# Designing a minibinder for an acyl carrier protein

The acyl carrier protein of Lactobacillus acidophilus poses a problem of mixed chemistry. It is small and strongly acidic, with nonpolar side chains lying close to carboxylates, so a binder has to cover enough surface to hold on while paying for any charge it takes out of water.

Target sequence: MSEEEIFNKIKDLIADNFEVDKDSITENTNFMNDLDADSIDLVEFILQLEDEFGAEIPDDEAEKIKTVGDAVSYIKSHQG

Starting minibinder, 74 residues: SNAAEIRSFKRNLPKLERRVDPKNPEGVAVLKKLRDALAATPDDKDSRQAVITIIDLIYELFRKIKAYKALLAQ

Predicted complex (target, then binder):
Amino acid sequence: MSEEEIFNKIKDLIADNFEVDKDSITENTNFMNDLDADSIDLVEFILQLEDEFGAEIPDDEAEKIKTVGDAVSYIKSHQG
Amino acid sequence: SNAAEIRSFKRNLPKLERRVDPKNPEGVAVLKKLRDALAATPDDKDSRQAVITIIDLIYELFRKIKAYKALLAQ
Repeated sequence: MSEEEIFNKIKDLIADNFEVDKDSITENTNFMNDLDADSIDLVEFILQLEDEFGAEIPDDEAEKIKTVGDAVSYIKSHQG
Repeated sequence: SNAAEIRSFKRNLPKLERRVDPKNPEGVAVLKKLRDALAATPDDKDSRQAVITIIDLIYELFRKIKAYKALLAQ
């Protein structure tokens, strides 16, 4: 998948998990600061990301995912 | 910190409970395990293993929720 296709799919997942307009989401959108995500919300999103893209995201990599762009970059590099 | 994560899981447990359909027996069973594990874990527990145990149960719970939704869609 292209980076843009991954980004669009991740935006769909975010809209599904948070009460936000899909069109307001950018790669710089911060999960904790901009989306009011709590610790369970973020864990749930990471799990959905793994399931949606068939990926495994270790704890130390998950800790680095702070923005939507971080999530896109991780999936791009681990999906081919 | 580990203790902060434990407290966060406890604070947010009701959000997880609302995600489980009461007609989903596997989801209900895992939710009970999660609830019992959190009740048995002190709020100031500073243990990585305690956090991992809770995280494993949360992963299992969401997978049971997903499996039930897939069953209903068939």

All structures and effects on binding described here are computed, and none is measured. Each round edits the incumbent, the best design so far, and every edit is to the binder.

## Round 1: N12F

N12F gives a poorer predicted binder and is dropped. It replaces a small amide on the binder's first helix with an aromatic ring. Neither version has a reliable placement on the target, so contacts cannot explain the loss.

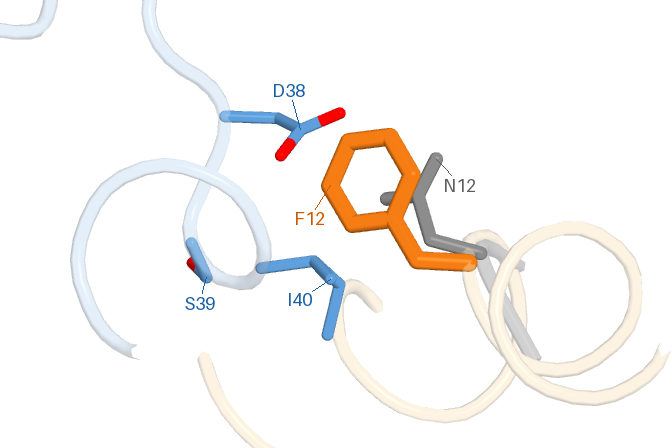
N12F near target Asp38, Ser39 and Ile40, with the old binder overlaid on the new pose, the old side chain in gray, the new in orange and target residues in blue. Here and below, any dashes link polar atoms that lie close in one sampled model; the text counts only contacts that most of the models share.

## Round 2: N12L and K66R

With N12L and K66R, predicted binding is about the same, and the starting design stays. Leucine makes position 12 nonpolar, while arginine keeps the positive charge at position 66 on the third helix. The binding geometry remains uncertain.

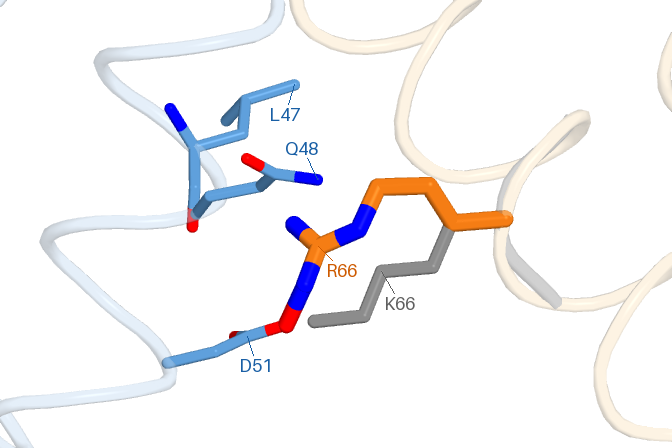
K66R near target Leu47, Gln48 and Asp51, with the old binder overlaid on the new pose.

## Round 3: F62H

F62H leaves predicted binding essentially unchanged and is not kept. A smaller, more polar ring replaces phenylalanine on the third helix, but without a dependable pose this says little about the position's needs.

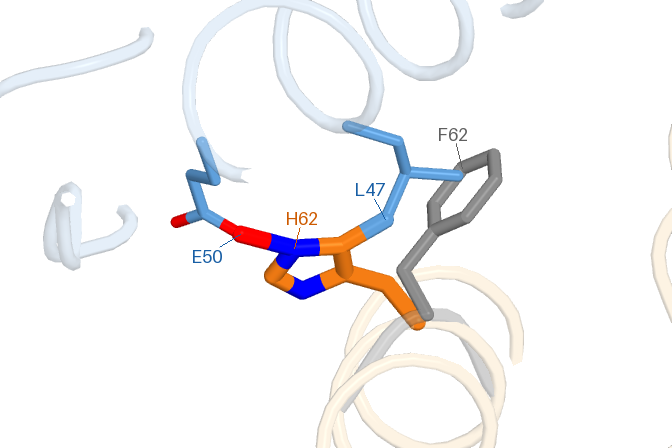
F62H near target Leu47 and Glu50, with the old binder superimposed on the new pose.

## Round 4: S8V and Y59H

The design carrying S8V and Y59H is expected to be a weaker binder, and both edits are discarded. The first helix loses a hydroxyl, and the third trades a phenol for an imidazole. No trustworthy contacts indicate which change matters.

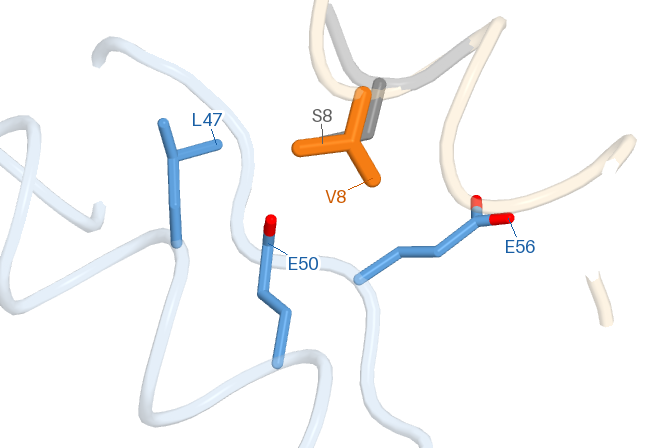
S8V near target Leu47, Glu50 and Glu56, with the old binder overlaid on the new pose.

## Round 5: N12I and Y59K

Predicted binding is probably weaker with N12I and Y59K, so the starting design remains the incumbent. Position 12 becomes branched and nonpolar, and position 59 becomes positively charged. The docking is still unresolved, and the two effects cannot be separated.

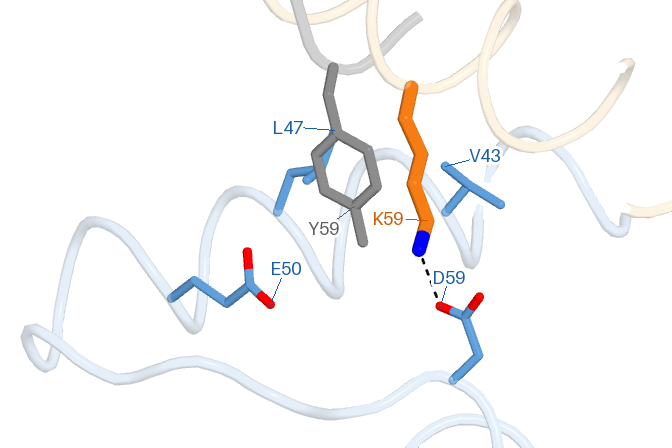
Y59K with target Val43, Leu47, Glu50 and Asp59.

## Round 6: D56R

D56R yields a better predicted binder and becomes the incumbent. The complex now has a credible pose, in which Arg56 on the binder's third helix just grazes target Asp59. So light a contact suggests a broader electrostatic benefit: replacing a carboxylate with a cation probably eases repulsion from the acidic target.

In this pose, binder Ile58, Tyr59 and Phe62 cover a nonpolar patch on a target helix that includes Ile40, Val43 and Leu47.

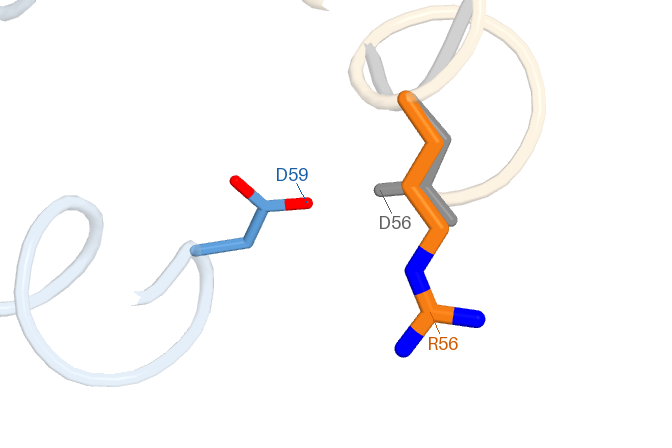
D56R near target Asp59, with the old binder superimposed on the new pose.

## Round 7: I58V and F62Y

Together, I58V and F62Y make a far poorer predicted binder and are rejected. In the incumbent, Ile58 rests against target Ile40 and Val43, while Phe62 meets those residues along with Glu44 and Leu47. The variant has no reliable pose. Valine may leave a gap, and the tyrosine hydroxyl may be costly to bury, but neither edit is tested alone.

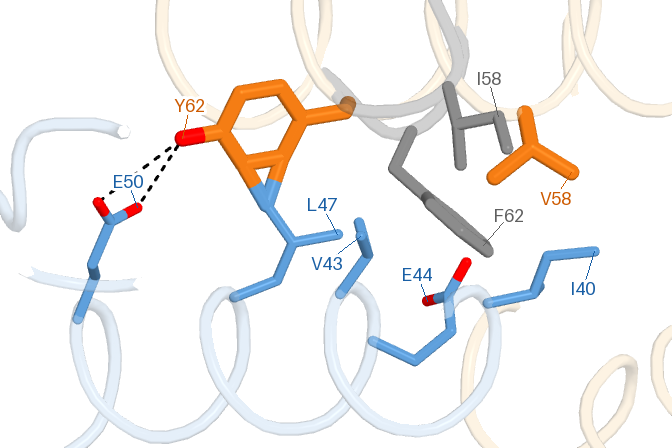
F62Y and I58V with target Ile40, Val43, Glu44, Leu47 and Glu50.

## Round 8: F62L

Predicted binding is weaker with F62L, so phenylalanine stays. Its ring spans the target patch from Ile40 to Leu47, whereas the leucine variant cannot be placed with confidence. In this incumbent, the smaller side chain may supply too little packing to hold the arrangement together.

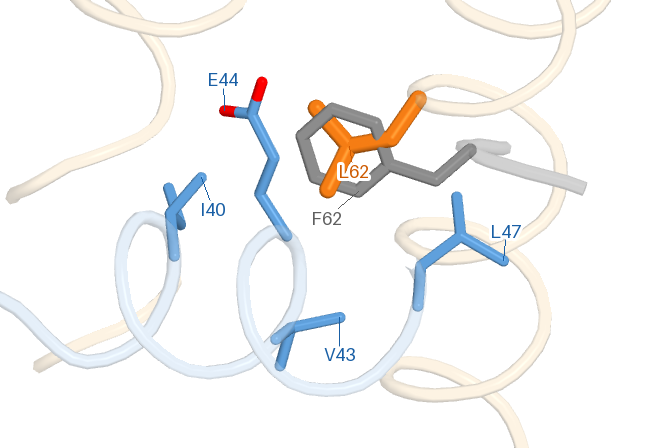
F62L with target Ile40, Val43, Glu44 and Leu47.

## Round 9: K66E

K66E is expected to give a weaker binder and is set aside. Binder Lys66 forms a salt bridge with target Asp51, and after the charge reversal the pose becomes uncertain. Putting an acid opposite another acid plausibly turns attraction into repulsion.

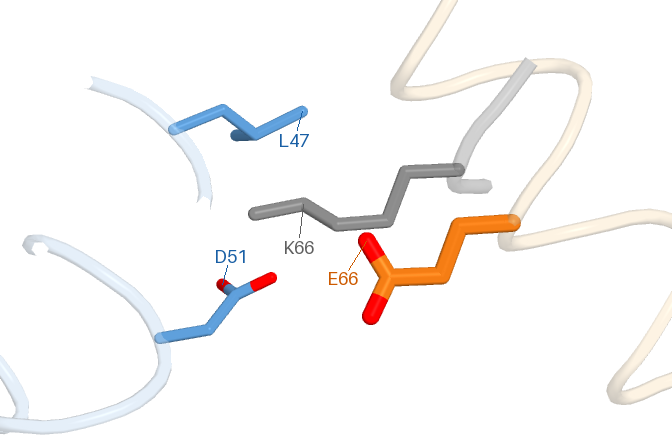
K66E with target Leu47 and Asp51.

## Round 10: E5A

The E5A variant is a poorer predicted binder, and the incumbent stands. Glu5, on the binder's first helix, only brushes target Ser39, yet the alanine version loses its defined placement. That contact does not explain the result, which cautions against removing acids on net charge alone.

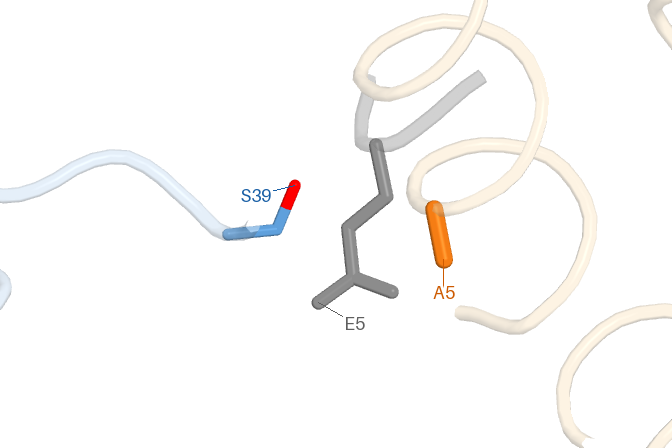
E5A with target Ser39.

## Round 11: R19V

R19V makes little difference to predicted binding and is not adopted. Arg19 on the binder's first helix pairs with target Glu44, while valine makes no lasting contact. The hydrogen bond from binder Asn12 to target Asp38 and the salt bridge from binder Lys15 to target Asp41 also disappear, but binder Arg56 gains a salt bridge with target Asp60. The gain may offset the losses, or these polar pairs may be worth little in competition with water.

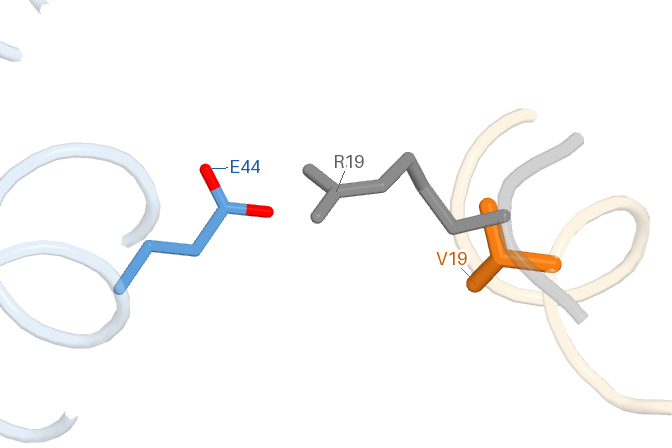
R19V with target Glu44.

## Round 12: R56N and F62M

With R56N and F62M, predicted binding is slightly weaker, and neither edit carries forward. Binder Asn56 skims target Asp59 much as arginine does. Binder Met62 keeps contact with target Val43, Glu44 and Leu47 but not Ile40. Elsewhere, binder Arg63 replaces Tyr59 against target Leu47, and binder Asn12 loses its hydrogen bond to target Asp38. Either the missing charge or the altered packing could account for the small decline.

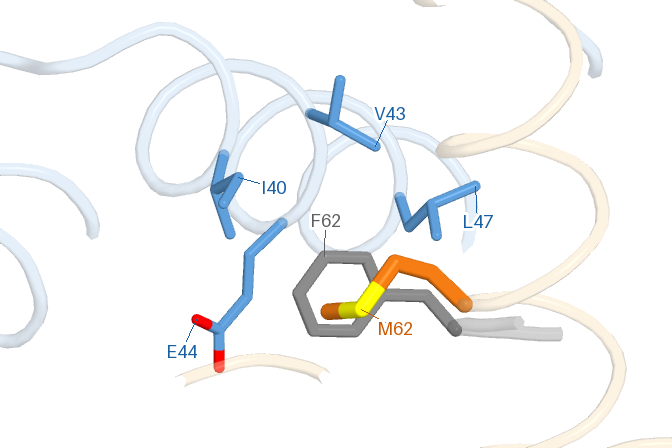
F62M with target Ile40, Val43, Glu44 and Leu47.

## Round 13: I58Y

I58Y produces a poorer predicted binder and is dropped. Isoleucine fits against target Ile40 and Val43, but with tyrosine no dependable pose emerges. A bulky ring with a polar tip probably suits this spot badly. Alongside round 7, this hints at a narrow size preference, although valine is tested there only in combination.

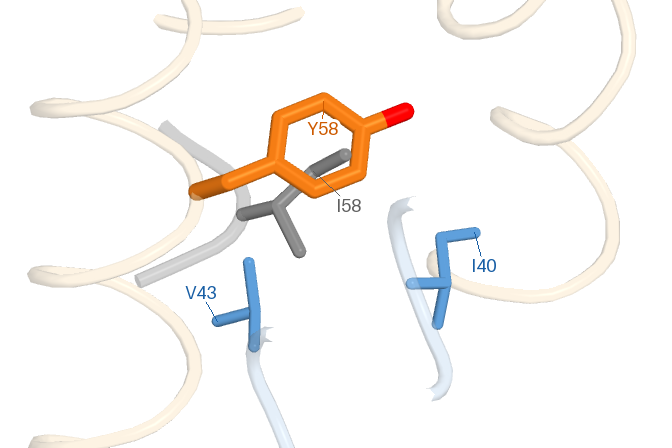
I58Y with target Ile40 and Val43.

## Round 14: R19M and Y59K

The design with R19M and Y59K is expected to be a far stronger binder and becomes the incumbent. Binder Tyr59 lies against target Val43, Ile46, Leu47, Asp59 and Ala62. Lysine in its place keeps the Leu47 contact, forms salt bridges with target Glu50 and Asp59, and donates a hydrogen bond to the backbone of Ile57 in a target loop. Its hydrocarbon stem and charged tip seem well matched to this border between nonpolar and acidic surface.

Binder Met19 gives up the salt bridge to target Glu44 and hardly reaches that residue. Nearby, binder Ser8 gains a hydrogen bond to target Ser39, and binder Glu5 pairs with target Lys66 while approaching the like-charged Glu63. Contacts of binder Asn12, Phe62 and Arg63 with target Asp38, Val43 and Asp59, respectively, are lost.

The new contacts point toward Lys59, but the edits are not isolated. Y59K also appears in the probably weaker design of round 5, alongside N12I and without Arg56, so any benefit may depend on its surroundings.

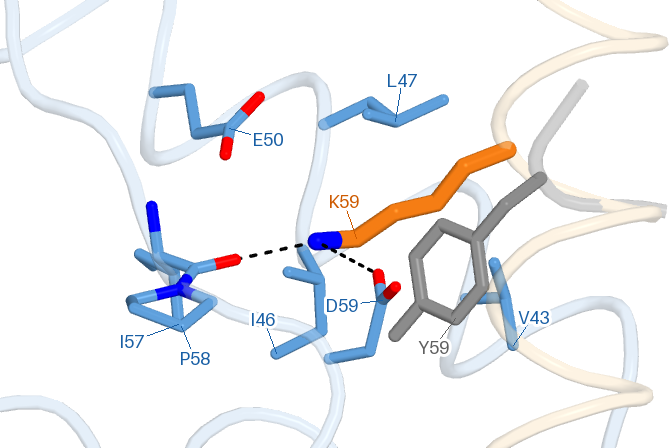
Y59K with target Val43, Ile46, Leu47, Glu50, Ile57, Pro58 and Asp59.

## Round 15: F9W

Predicted binding is far weaker with F9W, and the edit is rejected. Phe9 on the binder's first helix leans on target Ser39. Tryptophan keeps that contact and adds hydrogen bonds to the serine's side chain and backbone. Binder Ile55 shifts from target Val43 to Ala62, and binder Glu5 moves away from target Glu63. The larger ring may nudge the binder off the nonpolar patch, though these contacts hardly explain so large a loss.

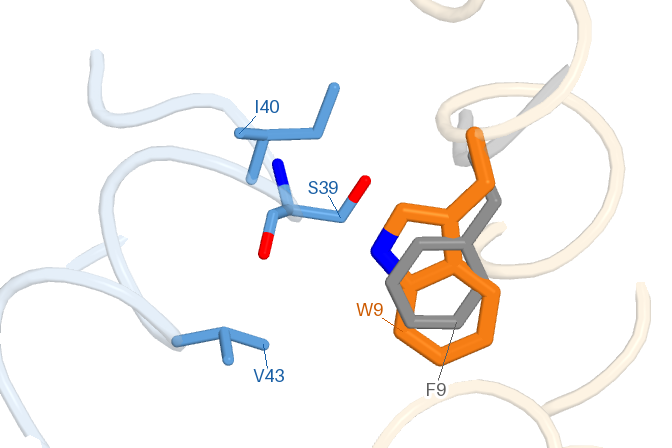
F9W with target Ser39, Ile40 and Val43.

## Round 16: S8D and F62L

Combining S8D with F62L gives a better predicted binder, and both edits are kept. Binder Asp8 retains serine's hydrogen bonds to the side chain and backbone of target Ser39 and adds packing there. A carboxylate is a strong acceptor, which may suit this site. Binder Leu62 touches target Val43, Glu44 and Leu47, where phenylalanine touches Ile40, Glu44 and Leu47, and binder Arg63 now also settles against Leu47.

Since F62L alone weakens predicted binding in round 8, either Asp8 outweighs a cost or leucine fits better in the interface as rearranged in round 14.

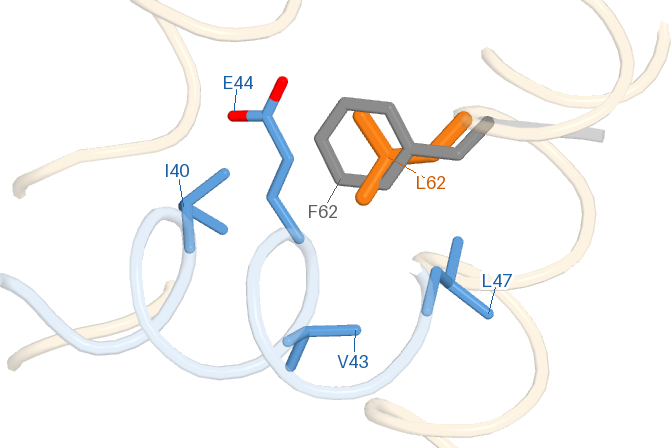
F62L with target Ile40, Val43, Glu44 and Leu47.

## What this target wants from a binder

The best design comes from round 16. It carries S8D, R19M, D56R, Y59K and F62L and is expected to be a far stronger binder than the starting design.

Final sequence: SNAAEIRDFKRNLPKLERMVDPKNPEGVAVLKKLRDALAATPDDKDSRQAVITIIRLIKELLRKIKAYKALLAQ

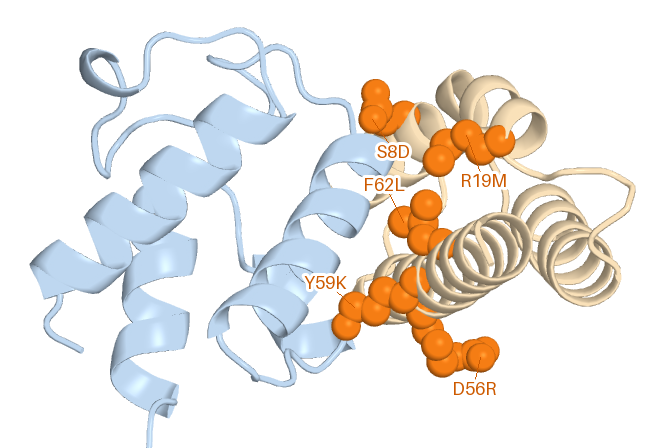
The whole final complex, with the target in pale blue, the binder in pale orange and side chains that differ from the start as orange spheres.

The predictions favor a helix that lays nonpolar side chains over target Val43 and Leu47, here through binder Ile55, Ile58 and Leu62, while Leu16 on the first helix covers target Ile40. Isoleucine is the preferred residue among those tried at position 58. At position 62, the choice between phenylalanine and leucine appears to depend on the rest of the design.

Around that patch, they favor long, positively charged side chains. Binder Lys59 reaches target Glu50 and Asp59, binder Arg56 lies against Asp59, and binder Arg48, Arg63 and Lys66 pair with target Glu63, Glu50 and Asp51, respectively. On the first helix, binder Lys15 pairs with target Asp38 and Asp41, while position 19 can do without a charge. Near target Ser39, the favored binder has a small hydrogen-bonding residue at position 8, phenylalanine at 9 and glutamate at 5, the last within reach of target Lys66.

The predictions argue against acids at binder positions 56 and 66, tyrosine at 58, tryptophan at 9, alanine at 5, and the pairing of Val58 with Tyr62. They appear to reward local matching of charge and size more than added positive charge or extra hydrogen bonds alone.